A phenylalanine projects from a loop of the target, a DUF5710 domain-containing protein from Xenorhabdus, and meets the sheet of a 93-residue minibinder. All structures and effects described here come from computational assessment of the interface, not from experiment.

The target sequence is: KHMLRIDLNVPDDEYEQARKLGARWDAAAQIWYIDNSVDPTPFMNWLPFYNVHAEYWYLAQTQASCPHCHKHTTVTAFMLPAGHQLLEADNGDEPGTEVDYTEQDSPAFLFYIADIPSLVRNVLPGFHHRLRKAVSQRLRRQHWINHCEHCDVQQDDTELFAEVGGAFFSCVQRASGSYSAASYRSAVCGVL

The starting binder is: MRWRSEDEEGFGQLPGEPFDKFTWTDSEGRTYKVYVFLFNVRARSGDEEREAYLYLLVMVDEDDNLHRRAYLYFRDGKTPEELFRELLEKLNR

This is the structural model for those sequences.
């Protein structure tokens, strides 16, 4: 029987419950996990579900013109290399279409990020104050959003990634939809 | 297909209670404990985003390995229970 490790997304106030149920703590990765030597049933509510999987990811930085103060501000984005997997439907709009991970043959930027795994958050550089979780005016939901380094106004992801003239529009084909970044093992972090 | 979560917690965390639980046997006779989680999403259909349900099936095989399957249904005036019944009929074919 092969030992397969399953990382768990355990909220801070549930650490003791996870320990009592038999999950293990990986201090280096700062994450709870189980392996297939234990019945996973008690842990179902902590299984991560991300629509994007990648073993590697990059941080890209560039300048954008802030729409409020008109100064140039640094904006940061996650970029996934070719070989990342996206959860996609096989037959488009048909009811009950199975959704499965498909390997992508081109790089993509992530935008409208709802959640980032703890492993990734723990290695982010000090610029996190400008790229932080906040309530978006466009979506009226929390996601990670760039903020102008001069006036702290949100820099809308649609404008950055999906519209002509956006700071990340011309770099790679834009990834669509809402995403949470994920890695099963370790991520290679780069700063451009 | 492109889609996003409508729930505040979004992806990255499963709902606190599964939508359903059952045992299932595939066409090759293998059995699974199945846990179903329901997400409210908006998914692109042509030029539009439409309300939809995403059913995530977490399946535990006889060796305690986890398998995941997900299915998308646009709501179209139906309840999650009605659409899940359709999904179960599809899985049992």
């Amino acid at each position: 029987k092969h030992m397969l490790r399953i990382d768990l997304n355990v909220p801070d106030d549930e650490y003791e419950q996870a320990r009592k149920l038999g999950a293990r703590w990986d201090a280096a990765a700062q994450i709870w996990y189980i392996d297939n030597s234990v019945d996973p049933t008690p842990f179902m509510n902590w299984l991560p579900f991300y629509n994007v999987h990648a073993e590697y990811w990059y941080l890209a930085q560039t300048q954008a013109s802030c729409p409020h103060c008109h100064k140039h501000t640094t904006v940061t984005a996650f970029m996934l290399p070719a070989g990342h997997q996206l959860l996609e439907a096989d037959n488009g709009d048909e009811p009950g279409t199975e959704v499965d991970y498909t390997e992508q043959d081109s790089p993509a930027f992530l935008f409208y990020i709802a959640d980032i795994p703890s492993l990734v958050r723990n290695v982010l550089p000090g610029f996190h104050h400008r790229l932080r979780k906040a309530v978006s005016q466009r979506l009226r939901r929390q996601h990670w959003i760039n903020h102008c380094e001069h006036c702290d106004v949100q820099q809308d992801d649609t404008e950055l990634f999906a519209e002509v003239g956006g700071a990340f529009f011309s770099c790679v084909q834009r990834a669509s939809g809402s995403y949470s970044a994920a890695s099963y093992r370790s991520a290679v972090c780069g700063v451009l | 297909m492109r889609w996003r979560s409508e729930d505040e917690e979004g992806f990255g965390q499963l709902p606190g209670e599964p939508f359903d639980k059952f045992t299932w046997t595939d066409s090759e006779g293998r059995t699974y404990k199945v846990y179903v989680f329901l997400f409210n999403v908006r998914a692109r259909s042509g030029d539009e985003e439409r309300e939809a349900y995403l059913y995530l099936l977490v399946m535990v095989d006889e060796d305690d390995n986890l398998h995941r399957r997900a299915y998308l249904y646009f709501r179209d005036g139906k309840t999650p229970e009605e659409l899940f019944r359709e999904l179960l009929e599809k899985l049992n074919r």

Each design mutates the baseline, the best binder so far, and its mutations are carried forward only where stated.

What does Y35I do to the binder, whose Tyr35 hydrogen-bonds to target Thr41 and lies against Thr41 and Met44? The design is predicted to bind worse. Its placement on the target is uncertain, so contacts cannot explain why.

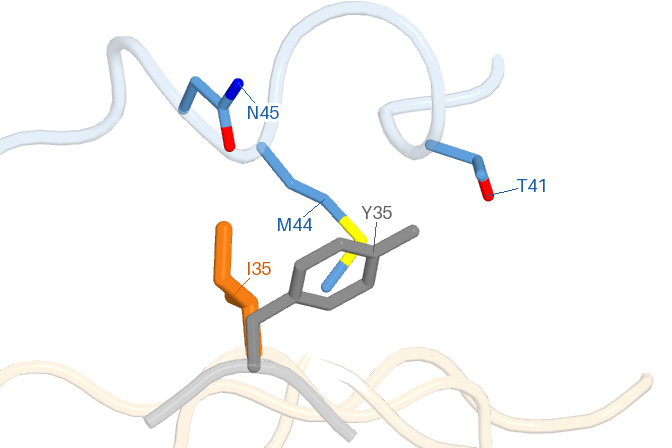
Y35I near target Thr41, Met44 and Asn45, with the old side chain gray, the new orange and the target blue. Here and below, any dashes link polar atoms that lie close in one sampled model; the text follows the consensus of the predictions, so the two can differ.

What if that tyrosine changes through Y35H, together with R68Q at an arginine that grazes target Leu47 and Pro48? Predicted affinity is about the same. In a shifted pose, the histidine keeps target Met44 and hydrogen-bonds to Asn45, while the glutamine bonds to target Tyr101. These gains may offset lost contacts, including a salt bridge to target Glu98.

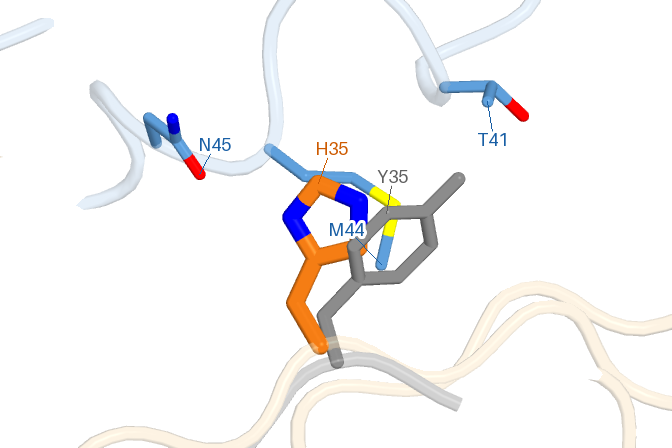
Y35H beside target Thr41, Met44 and Asn45.

How do R2Q, G12I and D64N fare, replacing an arginine with no steady partner, a glycine whose backbone bonds to target Asn9 and Phe49, and an aspartate beside target Asp39 and Pro40? Predicted binding hardly changes. The asparagine removes a like-charge pairing and bonds to the backbone of target Asn36 and Val38, perhaps balancing the glycine's lost bonds. The isoleucine meets target Phe49, and the glutamine makes little contact.

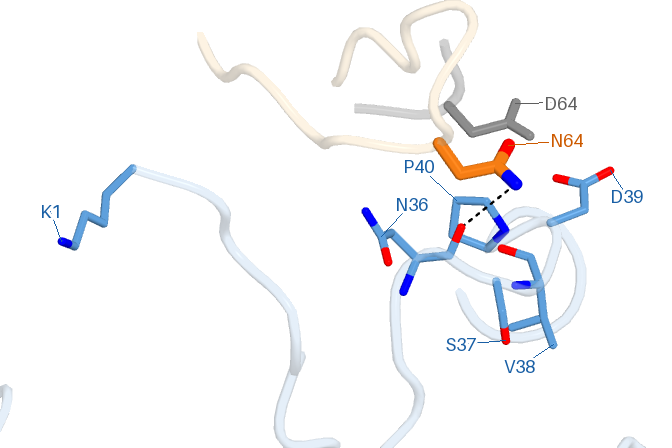
D64N alongside target Asn36 through Pro40.

What follows from G16K, at a loop glycine whose backbone bonds to target Asn45? This design is predicted to bind far better and becomes the baseline. The lysine rests against target Asn45, a modest contact for so large a gain, so replacing flexible glycine may also steady the loop.

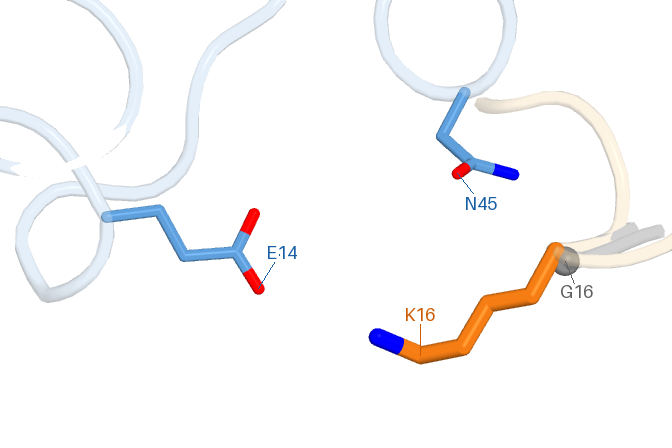
G16K with target Glu14 and Asn45.

What about G12T and S45K, where the glycine's backbone bonds to target Asn9 and the serine bonds to target Asp93? Predicted affinity is far lower. The threonine keeps the backbone bond and reaches target Asp115, but the lysine finds no lasting partner, and the binder's loop loses contacts with target Phe49 and Asn51. These losses may contribute, though neither mutation is tested alone.

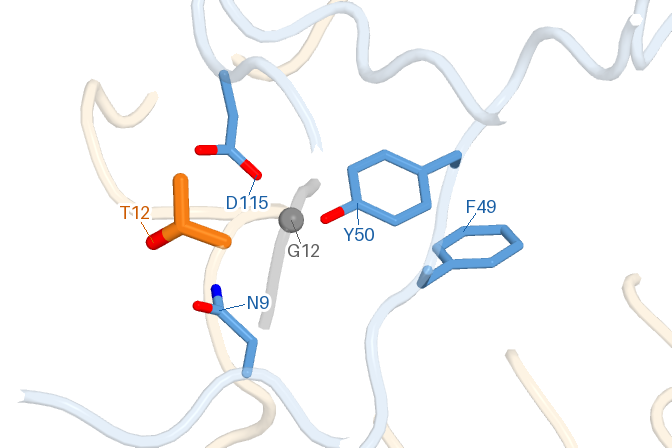
G12T among target Asn9, Phe49, Tyr50 and Asp115.

What comes of M1R, D7P and D64Y, replacing a methionine that skims target Ala89 and Gly92, an unengaged aspartate, and the aspartate by target Asp39 and Pro40? Together they are predicted to strengthen binding, and all are kept. The arginine forms backbone bonds with target Asn91 and Gly92 and a salt bridge with Asp93. The proline meets target Asn51 and Ser178, and the tyrosine covers target Asn36, Val38, Asp39 and Pro40. Broader contact and less negative charge plausibly suit this acidic surface.

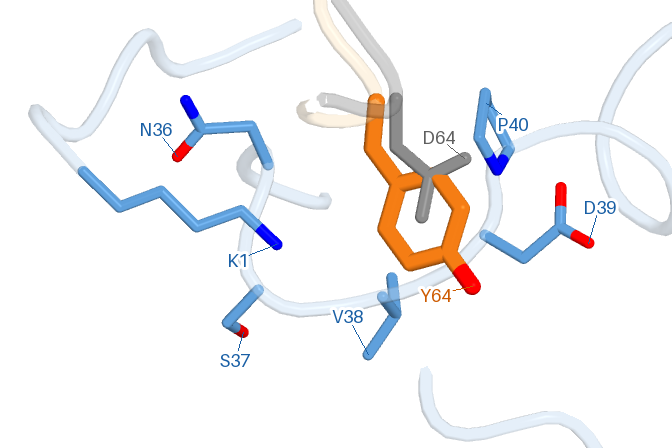
D64Y alongside target Asn36 through Pro40.

How does the binder respond to L56F, R68W and Y73T, where the leucine touches target Phe49, the arginine bonds to the backbone of target Pro48, and the tyrosine lies on target Pro95 and Gly96? It is expected to bind about as well. The phenylalanine still meets target Phe49, the tryptophan finds Tyr101, and the threonine bonds to the Gly96 backbone, apparently an even exchange.

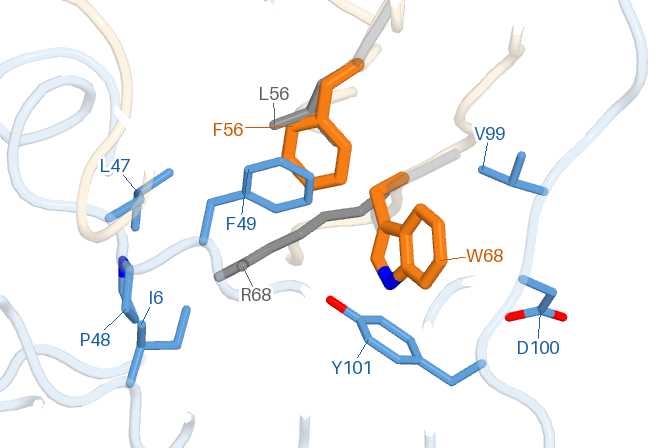
R68W and L56F near target Pro48, Phe49 and Tyr101.

What happens with Y64K, at the tyrosine covering target Asn36, Val38, Asp39 and Pro40? Predicted affinity stays similar. The lysine touches only target Asp39, suggesting that broad aromatic coverage is dispensable here.

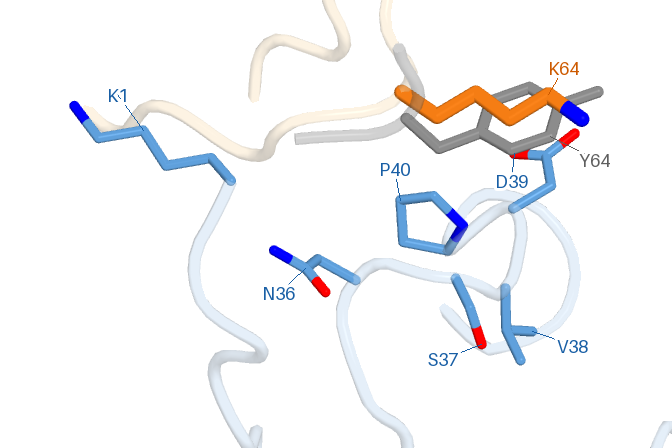
Y64K alongside target Asn36 through Pro40.

What results from R1Y, R44M and Y73D, where the first arginine holds target Asn91, Gly92 and Asp93, the second brushes target Ser176, and the tyrosine covers target Pro95 and Gly96? The design is expected to be a far weaker binder. The pose moves, and neither the new tyrosine nor the methionine holds a contact, though the aspartate stays by target Pro95 and Gly96. Binder Arg2 and Trp3 also lose contacts, so release of the first strand is a plausible cause.

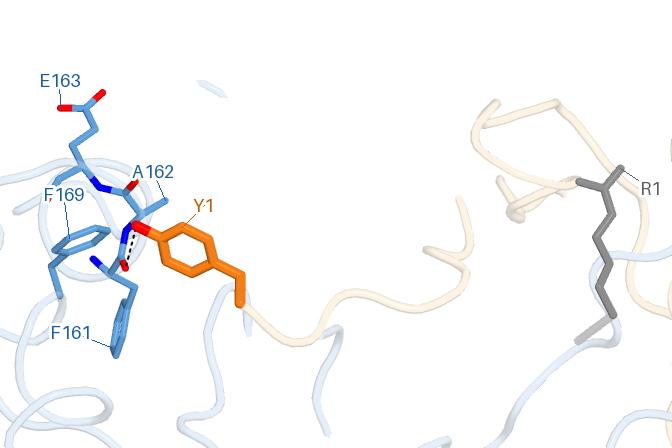
R1Y, with the old binder laid onto the new pose, near target Phe161, Ala162, Glu163 and Phe169.

What is the effect of L72I, at a leucine that touches target Ala89 and pairs its backbone with Gly96 and Thr97? Predicted binding is essentially unchanged. The isoleucine leans on target Thr97 and Val99 instead and preserves the backbone pairing, which probably matters more than side-chain shape.

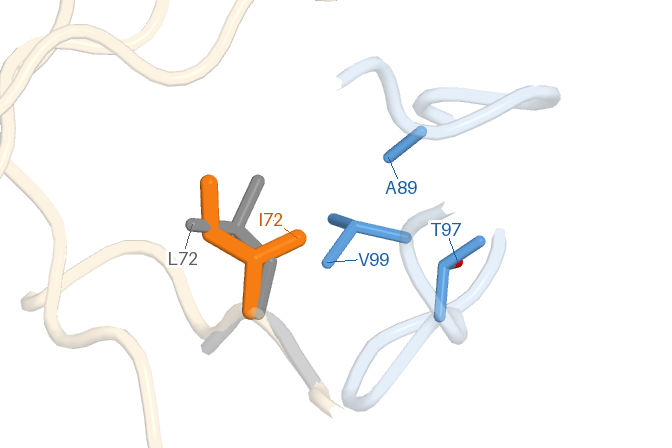
L72I with target Ala89, Thr97 and Val99.

How do W3N and A70F fare, given that the tryptophan engages target Ala89, Gly92 and Asp93 and the alanine pairs its backbone with target Val99? They are predicted to weaken binding greatly. The binder shifts, the asparagine has no stable contact, the phenylalanine only grazes target Glu98, and binder Arg1 loses its bonds. Disrupted backbone pairing on both strands is the likely reason, but either mutation could be responsible.

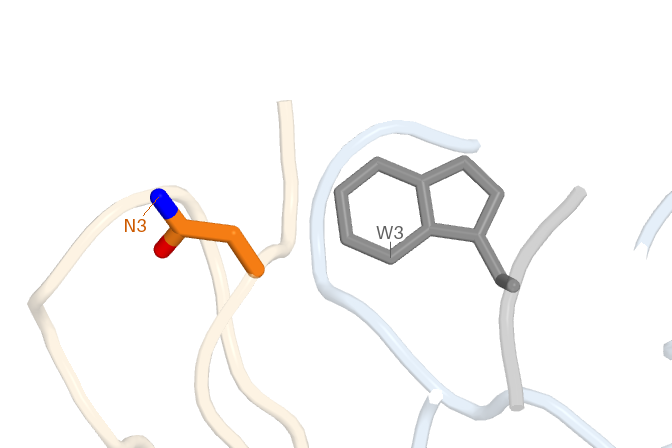
W3N, with the old binder laid onto the new pose.

What do S5I and Y35N do, where the serine's backbone bonds to target Asn51 and Leu87 and the tyrosine contacts target Thr41 and Met44? Predicted affinity is higher, and both join the baseline. The isoleucine keeps those backbone bonds and adds hydrophobic contact with target Leu87, while the asparagine merely brushes target Met44. A strand-favoring, nonpolar side chain beside a leucine could explain the gain, although the mutations are not separated.

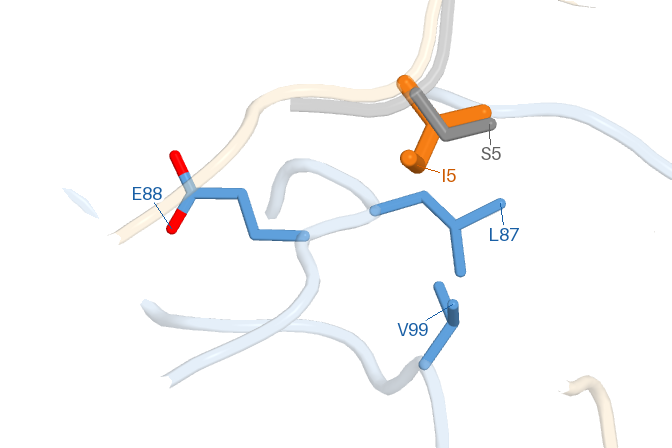
S5I with target Leu87, Glu88 and Val99.

What about W3Y, L14R and Y64L, replacing the tryptophan at target Ala89, Gly92 and Asp93, a leucine on target Met44, Asn45 and Leu47, and the tyrosine along target Asn36 to Pro40? The design is predicted to bind comparably. The new tyrosine retains the tryptophan's partners, the arginine bonds to the backbone of target Met44 and Leu47, and the new leucine touches only target Asp39. One hydrogen-bonding aromatic seems able to stand in for another.

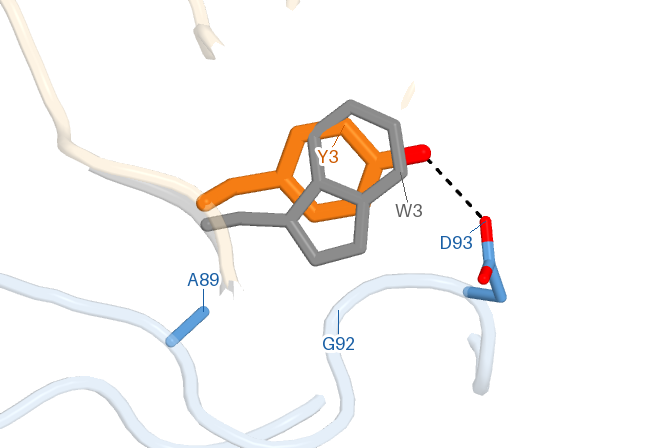
W3Y with target Ala89, Gly92 and Asp93.

And what if only W3Y and L14R replace that same tryptophan and leucine? Again, predicted affinity is level with the baseline. Both new residues repeat their contacts from the previous design, and the comparison suggests that tyrosine and leucine serve similarly at binder position 64.

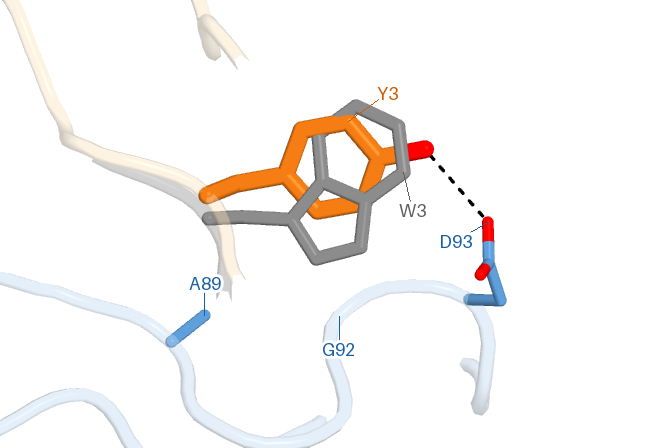
W3Y in this design, beside target Ala89, Gly92 and Asp93.

What follows from E6L and F11H, where the glutamate skims target Asn51 and the phenylalanine nestles against target Phe49, Tyr50 and Asn51? Little changes in predicted binding. The leucine remains peripheral, and the histidine only lightly meets target Phe49 and Asp115. The contacts do not explain why the lost packing is tolerated.

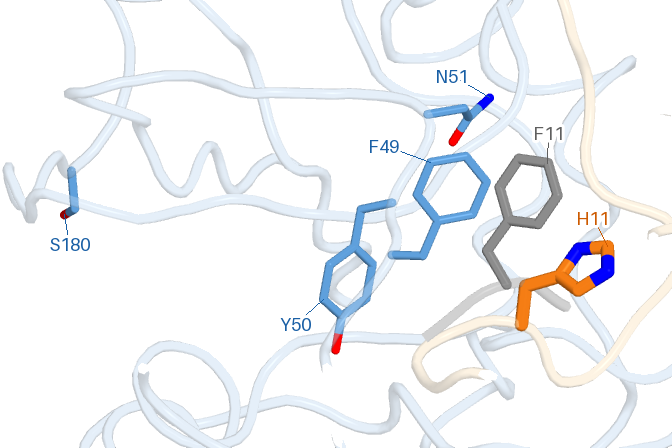
F11H near target Phe49, Tyr50, Asn51 and Ser180.

What does R1Y do alone, at the arginine that pairs with target Asn91 and Gly92 and forms a salt bridge with Asp93? It is expected to give an equally good binder. The tyrosine loses the salt bridge but keeps the backbone bonds, which may suffice. The earlier predicted drop could therefore involve R44M or Y73D, though the baseline has changed since.

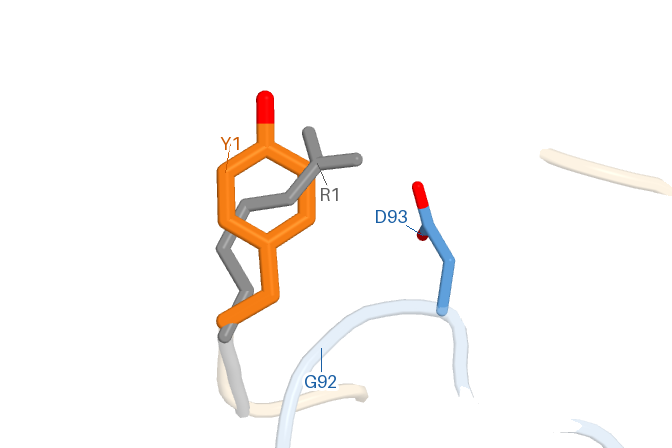
R1Y beside target Gly92 and Asp93.

How do K16N, N35D and D63E fare, where the lysine touches target Asn45 and forms a salt bridge with Glu14, and the other two residues graze target Met44 and Asn36, respectively? Predicted affinity is much the same. The new asparagine hydrogen-bonds to target Asn45, and both acidic residues stay marginal, suggesting that binder position 16 does not need a positive charge.

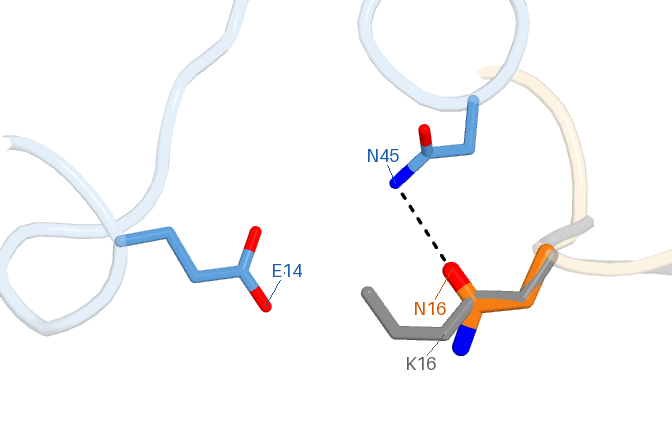
K16N with target Glu14 and Asn45.

The best design overall carries M1R, S5I, D7P, G16K, Y35N and D64Y. It is predicted to bind far better than the start, with a confidently modelled interface.

Its sequence is: RRWRIEPEEGFGQLPKEPFDKFTWTDSEGRTYKVNVFLFNVRARSGDEEREAYLYLLVMVDEDYNLHRRAYLYFRDGKTPEELFRELLEKLNR

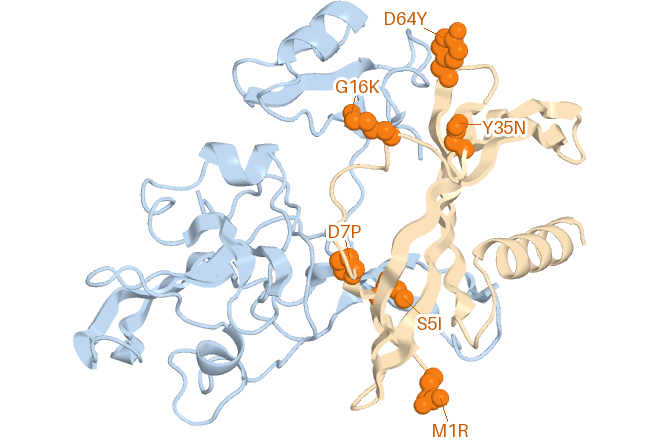
The whole final complex, with the target pale blue, the binder pale orange and side chains that differ from the start as orange spheres.

The predictions favor a binder that pairs backbones with this target in two places: binder positions 1, 3 and 5 along target Leu87 to Gly92, and positions 70 and 72 along target Gly96 to Val99. They support tryptophan or tyrosine at binder position 3, isoleucine at 5, alanine at 70 and leucine or isoleucine at 72, while position 1 accepts arginine or tyrosine. In the best model, hydrophobic binder residues Phe39, Leu54 and Leu56 surround target Phe49, and binder Phe37, Val58, Val60 and Leu66 cover the patch around target Pro40, Met44 and Leu47.

At binder position 16, the predictions favor lysine over glycine, with asparagine also tolerated beside target Asn45. Position 64, next to target Asp39, accepts tyrosine, leucine or lysine. The changes to avoid are Y35I and the combinations predicted to weaken binding sharply: G12T with S45K, W3N with A70F, and R1Y with R44M and Y73D. The last two both loosen the binder's first strand from the target in the models, so its pairing appears especially worth preserving.